Target: N-acetyltransferase domain-containing protein

Target sequence: MTPLELGLELVPAERKQIISRLMQFYLYDFTRYLDLDVDRDGAFPAYPGLEAYWNSGHNKYPYLITCDNRPAGFALVDRLLRSSEGQYYMTEFFVMQKYRRSGVGKWAAHRLFDMFPGDWKVSQIRANEPARSFWHRVIGEYTKGSFKEKFNPQQGNPSQYFSTLNAGKVNK

Starting binder: MNDGLIRFIVERYYDMFEDFGDDDVKEVVKFLKELLRESTNPEVRRLIKEMLKEISIRSKKRR

The predicted pose of the binder on its target:
């Protein structure tokens, strides 16, 4: 068994098109849940606010996930400025179909949790049960089950809340 | 048509709403107003306006 060579890279502005191209596959996955149409050129619309990950200067982190030196997915992480502590959001997270069931998603998520210690929130569309199941498993394994789940009262979207400062800190 | 994606993004921000600080609120309001200008779907526009109203109410309570 040959270990996968996994990587997680901040994407500089000169390489941002990698994320916008992978975004097309991500949006395709979401056509099951969203009312999305391709334009006359066969592309989904530009993701609103994507440019801010390079134009805002800080608190927005565009990562490329790689496997064996090939693009395998991406993650968009946001840090919100709170009065006393930062809070991190997994704003978007995508792994190409080829790399699902290979542990790439779990590895990348856990790596990001390690790199950004603090309070985290992850949300899913209510209808996207596979995504919710994935995040329950990934967060549950990282935190040894120490997370809370709440549902948005308007849309019913689930969100998981956890701290990477408290994960695994329960001694026995 | 951008309205399905705009709805997705607005719903994402709605889910994050209670965690925004004062500086984050200003950026979110600016962004939501941009999305409102781009949206033509009445239901999506109502969702954006509702969130802007809730942000305003929360800001008054925090003073």
């Amino acid at each position: 068994m040959t270990p996968l060579e996994l990587g997680l890279e901040l994407v500089p502005a000169e390489r941002k098109q990698i994320i916008s191209r992978l975004m097309q596959f991500y949006l395709y996955d979401f056509t099951r849940y969203l009312d999305l149409d391709v334009d006359r050129d066969g592309a989904f619309p530009a993701y609103p606010g994507l440019e801010a990950y390079w134009n805002s200067g800080h608190n927005k982190y565009p990562y490329l996930i790689t496997c064996d030196n090939r693009p395998a997915g991406f993650a968009l992480v946001d840090r919100l400025l709170r009065s006393s502590e930062g809070q991190y959001y997994m704003t978007e997270f995508f792994v190409m179909q080829k790399y699902r069931r290979s542990g790439v998603g779990k590895w990348a998520a856990h790596r990001l949790f390690d790199m950004f210690p603090g309070d985290w929130k992850v949300s899913q569309i209510r209808a996207n049960e596979p995504a919710r199941s994935f995040w329950h498993r990934v967060i549950g394994e990282y935190t040894k089950g120490s997370f809370k789940e709440k549902f948005n009262p308007q849309q019913g979207n689930p969100s998981q809340y956890f701290s990477t400062l408290n994960a695994g800190k329960v001694n026995k | 048509m951008n309205d399905g994606l705009i709805r997705f993004i607005v719903e994402r921000y709605y889910d994050m709403f209670e965690d925004f600080g004062d500086d984050d609120v200003k950026e979110v309001v600016k962004f939501l107003k941009e999305l409102l200008r781009e949206s033509t779907n009445p239901e999506v526009r109502r969702l954006i306006k509702e969130m802007l109203k809730e942000i305003s109410i929360r800001s008054k309570k925090r003073r």

All structures here are modeled, and every effect on binding is a computed estimate, untested by experiment.

## Mutant 1

Problem. In binder helix 1, R12 salt-bridges target E92 and hydrogen-bonds to the target's T91 backbone, while D15 bonds to target K121 and N152. Binder E54, in helix 3, has no steady contact. Claim: R12M/D15S/E54K binds better than the starting design. Agree or disagree?

Solution. Disagree; it is predicted to bind worse. M12 only rests against target T91, S15 trades target N152 for Y89, and K54 engages nothing. Losing arginine's charge pairing is a likely cause, though the swaps are not separated.

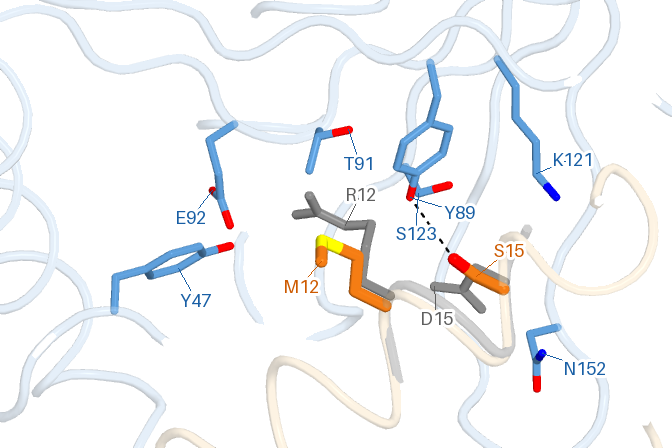
D15S and R12M near target Y89, T91, E92 and N152, with old side chains gray, new ones orange and target residues blue. In every panel, a dashed line is a polar contact in that particular model; the description keeps to bonds found in a majority of the models.

## Mutant 2

Problem. Binder R12 pairs with target E92. In helix 2, D24 contacts target L80 and the L81 backbone, and L35 grazes target P48. Evaluate the effect of R12G/D24E/L35M on affinity.

Solution. Predicted affinity decreases. E24 and M35 preserve their contacts, but G12 holds none, and binder M16 leaves target L80. Suspicion again falls on position 12, where glycine removes the side chain and may loosen the helix.

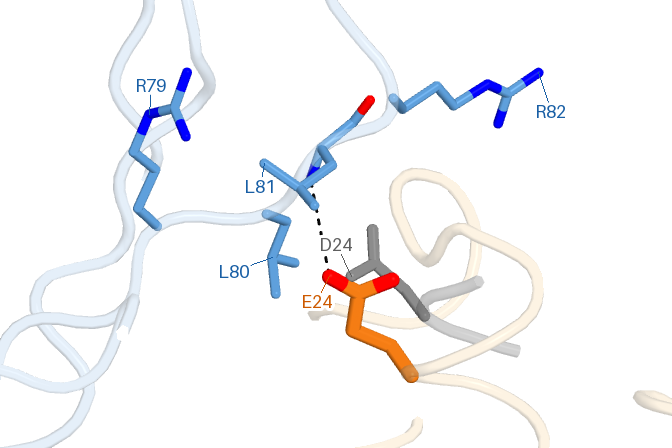
D24E beside target L80 and L81.

## Mutant 3

Problem. Binder E11, in helix 1, lies against target Q155. If you tried E11V, what outcome for binding would you anticipate?

Solution. Essentially no change is predicted, so the swap is not kept. Valine still meets target Q155, although binder Y14 loses target N152. The contact at position 11 apparently needs no negative charge.

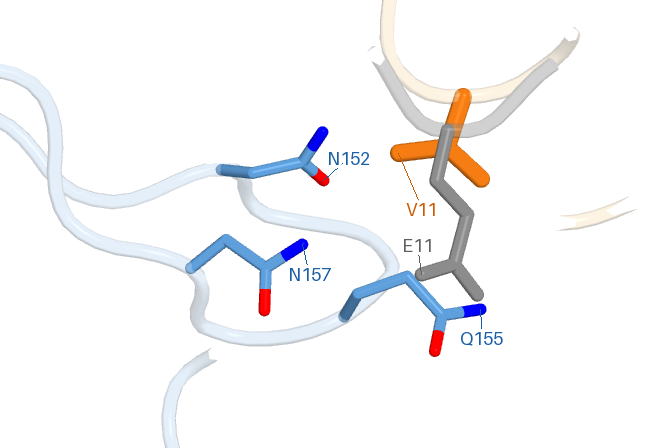
E11V with target N152, Q155 and N157.

## Mutant 4

Problem. Binder L5, early in helix 1, nestles against target loop residues Y47 and P48. Claim: L5N is a better binder than the running best. Agree or disagree?

Solution. Disagree; modeled binding is worse. The binder cannot be placed reliably, so its new contacts are unknown. A small polar amide is probably a poor substitute for leucine against tyrosine and proline rings.

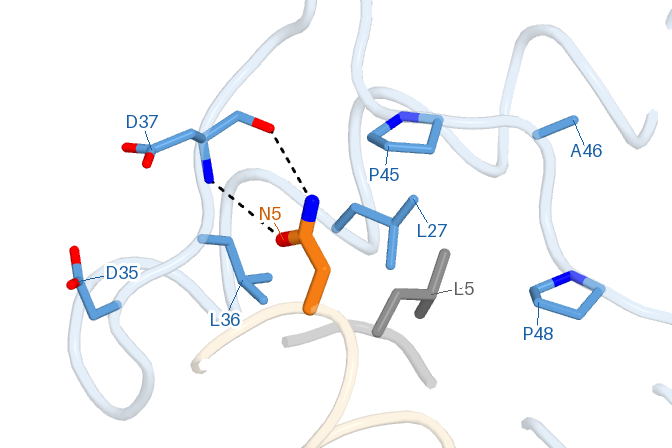
L5N near target L27, P45 and P48.

## Mutant 5

Problem. Binder N2, in the opening loop, touches target P45. F8, in helix 1, contacts target F30, L34, E92 and I125, and F31, in helix 2, covers target P48 and G49. Evaluate the effect of N2L/F8I/F31L on affinity.

Solution. Computed affinity decreases, and the binding arrangement becomes uncertain. Removing two aromatic rings may leave nonpolar surface poorly covered, but no single swap can be blamed.

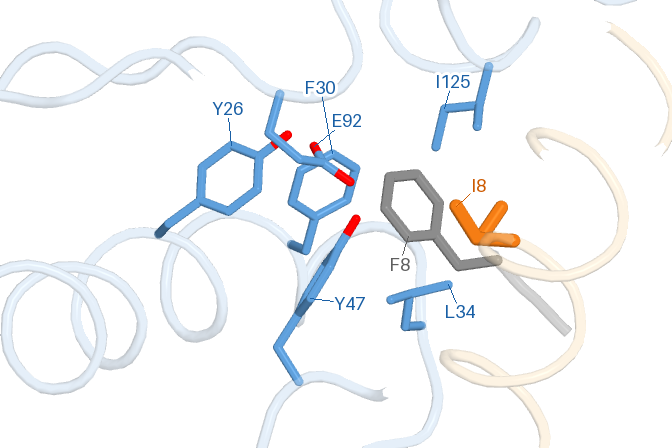
F8I among target F30, L34, E92 and I125.

## Mutant 6

Problem. Binder Y13, in helix 1, only brushes target K60. What would you anticipate for binding from Y13D?

Solution. A large predicted decline, with no dependable placement on the target. A charge pair with the lysine might seem attractive, and the faint original contact does not explain the loss. Tyrosine may support the binder's own fold, while aspartate is generally unfavorable within helices.

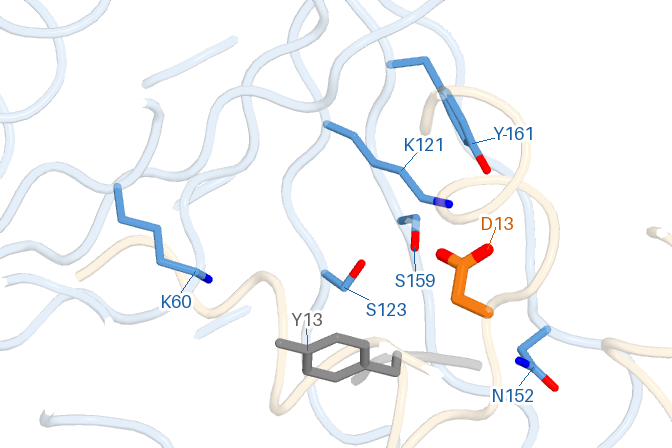
Y13D, overlaid on the earlier design's pose, near target K60 and K121.

## Mutant 7

Problem. Binder E11 touches target Q155 from the middle of helix 1. Claim: E11P binds better than the running best. Agree or disagree?

Solution. Disagree; it is predicted to bind far worse, and no trustworthy complex emerges. Since valine is tolerated here, the backbone is the likely problem. Proline lacks the amide hydrogen a helix needs and could distort the segment carrying binder F8 and R12.

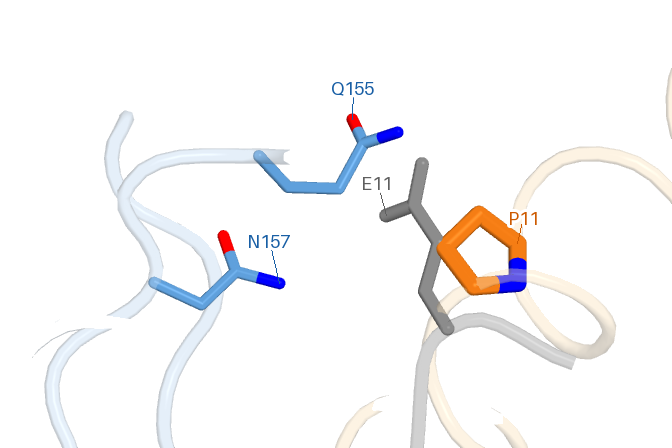
E11P beside target Q155 and N157.

## Mutant 8

Problem. Binder E50, in helix 3, hydrogen-bonds to target Q154. Evaluate the effect of E50Q on affinity.

Solution. Predicted affinity increases, and this mutant replaces the starting design as the running best. Q50 only skims target Q154, and binder Y14 loses target N152, so the contacts do not explain the gain. A neutral amide may be cheaper to shield from water than a carboxylate.

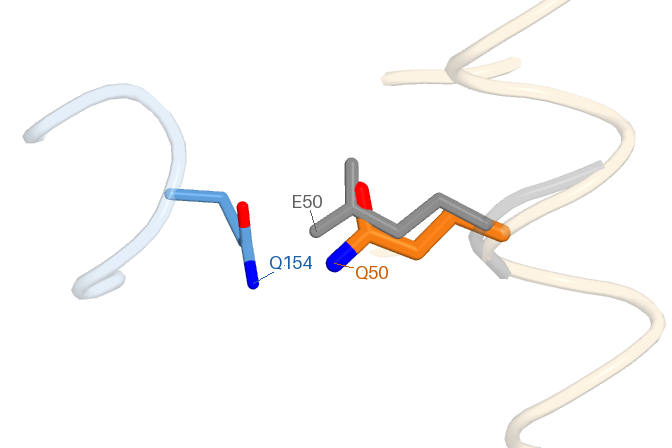
E50Q next to target Q154.

## Mutant 9

Problem. Binder D24, in helix 2, leans on target L80 and bonds to the target's L81 backbone. If you added D24Q, what outcome would you anticipate?

Solution. An improvement in modeled binding; the running best now carries D24Q/E50Q. Q24 bonds to the backbones of target R79 and L81 and rests against L81. Glutamine is longer and can both donate and accept hydrogen bonds, which probably suits this stretch of backbone. Elsewhere, binder E11 gains a bond to target N157, while binder D19 loses its salt bridge to target K121.

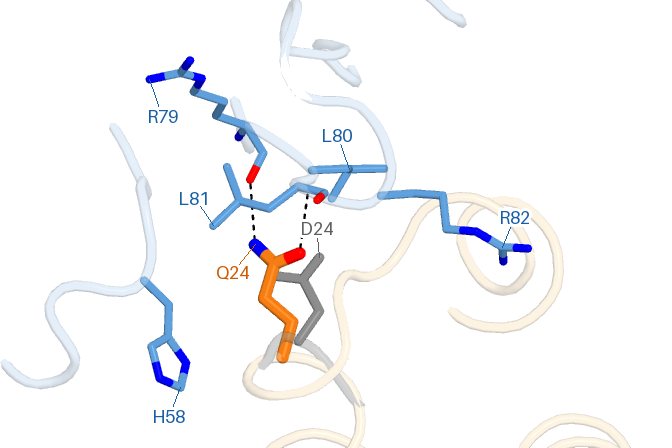
D24Q alongside target R79, L80 and L81.

## Mutant 10

Problem. In helix 1, binder L5 now contacts target L27, Y47 and P48; E11 meets target Q155 and N157; and D15 engages target Y89, K121, S123 and N152. Claim: L5A/E11M/D15Y binds better than the running best. Agree or disagree?

Solution. Disagree; predicted binding is far worse. A5 reaches only target P45 and P48, and M11 has no steady partner. Y15 bonds to target Q155 and N157 but leaves Y89 and S123. Binder F8 and R12 also lose contacts, suggesting that the swaps together unsettle the helix.

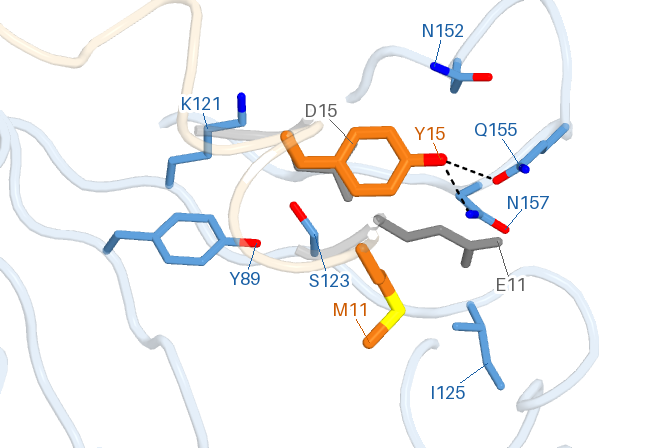
D15Y and E11M near target Y89, N152, Q155 and N157.

## Mutant 11

Problem. Binder M16, in helix 1, sits against target strand residues L80 and Y89. Evaluate the effect of M16Q on affinity.

Solution. Affinity is expected to decrease. Q16 keeps both contacts and adds a hydrogen bond to target T91, while binder D15 slips off target Y89. The new bond probably fails to repay the cost of putting an amide against a largely nonpolar surface.

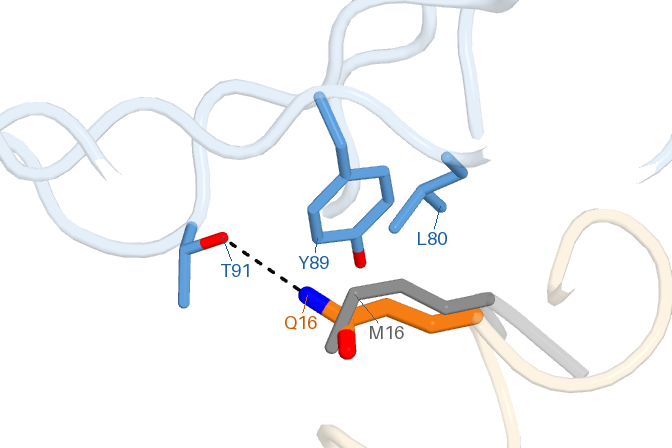
M16Q with target L80, Y89 and T91.

## Mutant 12

Problem. Binder D19 ends helix 1, touching target L80, hydrogen-bonding to target Q87 and pairing backbone to backbone with target L81 and R82. If you tried D19S, what would you anticipate?

Solution. A decline in predicted binding. Serine retains target L80 and the R82 bond but loses Q87 and L81. Aspartate's greater reach may help hold the helix end where the backbones can pair.

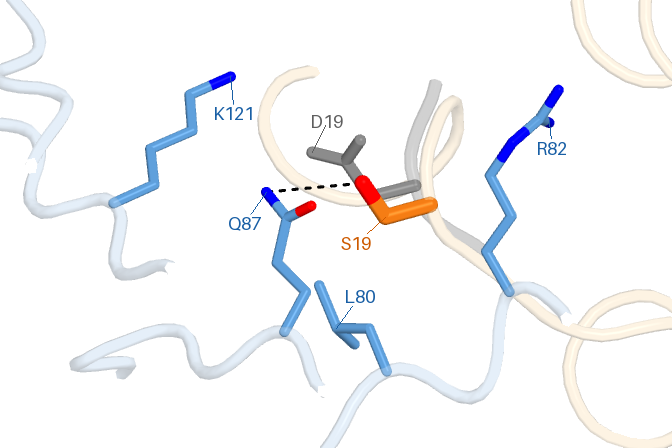
D19S near target L80, R82 and Q87.

## Mutant 13

Problem. Binder E27, in helix 2, has no lasting contact with the target. Claim: E27I is a better binder than the running best. Agree or disagree?

Solution. Disagree; computed binding is about equal, and the swap is dropped. Isoleucine finds no partner either, so the added nonpolar surface presumably has nothing on the target to cover.

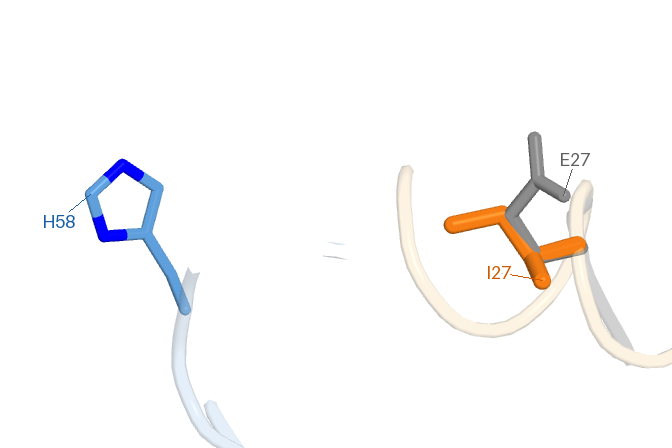
E27I with target H58.

## Mutant 14

Problem. Binder L5 fits against target L27, Y47 and P48. Evaluate the effect of L5F on affinity.

Solution. Modeled affinity decreases. The ring keeps those partners and adds target P45 and A46, but binder N2 loses target P45, F8 loses target I125, and R12 loses its bond to the target's S123 backbone despite gaining some packing. The extra bulk may shift the helix. Alongside the asparagine and alanine mutants, this suggests that both size and nonpolar character matter.

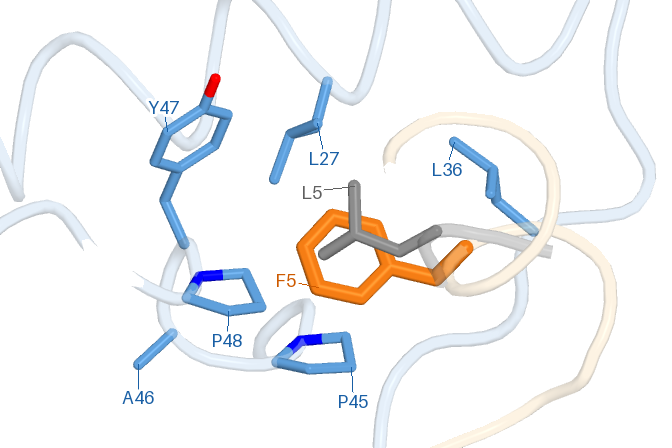
L5F among target L27, P45, A46, Y47 and P48.

## Mutant 15

Problem. Binder Y14, in helix 1, lies across target N152 and Q154. What outcome for binding would you anticipate from Y14W?

Solution. Essentially no predicted change, so tyrosine stays. Tryptophan touches only target Q154. Binder E11 loses its bond to target N157 while D19 regains its salt bridge to target K121, and these changes may cancel.

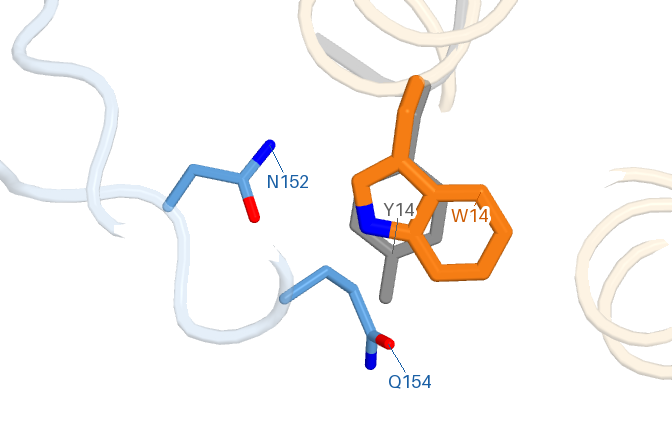
Y14W beside target N152 and Q154.

## Mutant 16

Problem. In helix 1, binder F8 contacts target F30, L34, E92 and I125, and I9 contacts target Y47 and P48. Binder R62, in helix 3, has no steady partner. Claim: F8L/I9V/R62A binds better than the running best. Agree or disagree?

Solution. Agree; it is predicted to bind better, and all three swaps are kept. L8 retains target F30 and L34, V9 retains both partners, and A62 stays clear. Binder L5 gains target P45, while R12 gains a bond to target Y26 and packing against Y89. Smaller nonpolar side chains may let the helix settle more comfortably, though no swap can be credited alone.

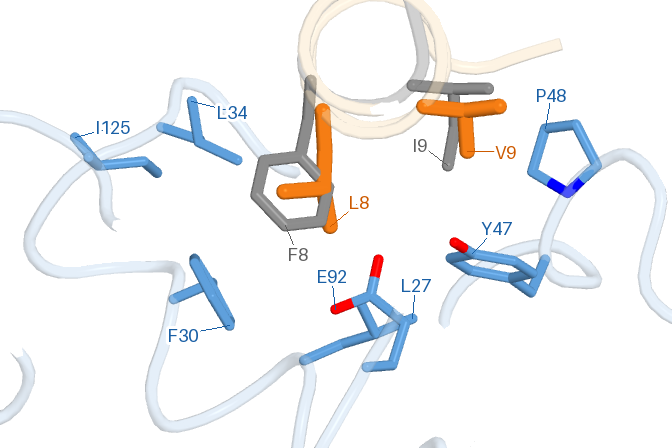
F8L and I9V near target F30, L34, Y47 and P48.

## What the target wants

The best design overall carries F8L/I9V/D24Q/E50Q/R62A. It has a confidently modeled interface and is predicted to bind far better than the start.

Final binder: MNDGLIRLVVERYYDMFEDFGDDQVKEVVKFLKELLRESTNPEVRRLIKQMLKEISIRSKKAR

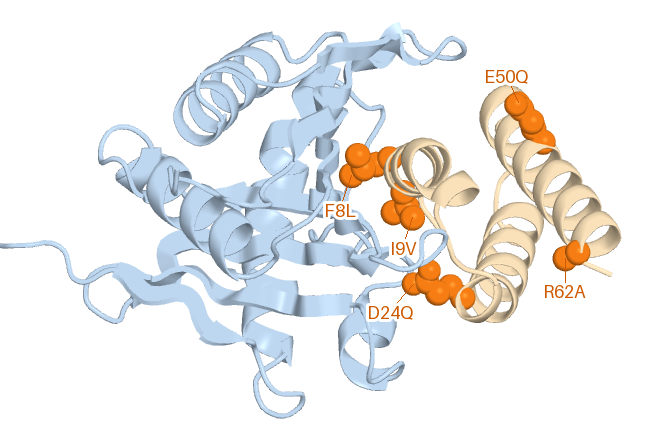
The final complex, with the target pale blue, the binder pale orange and side chains that differ from the start as orange spheres.

The predictions favor an interface carried mainly by binder helix 1. It begins with moderately sized nonpolar side chains, L5, L8 and V9, covering target L27, F30, L34, Y47 and P48, with binder F31 also over P48. Its middle is polar: R12 pairs with target E92 and nearby backbone, and D15 meets target K121 and S123, although both are varied only in combined swaps. Further along, the models prefer nonpolar M16 against target L80 and Y89, and aspartate at 19 beside target Q87.

Outside that helix, the predictions favor glutamine over the original acids at binder 24, facing the target's R79 and L81 backbone, and at 50, near target Q154. Valine at 11, tryptophan at 14 and isoleucine at 27 are tolerated without benefit.

The models argue against proline within helix 1, aspartate in place of Y13, polar amides at 5 or 16, and extra bulk at 5. An added contact is not enough to raise predicted affinity: side chains fare best when their size and polarity suit the surface they meet.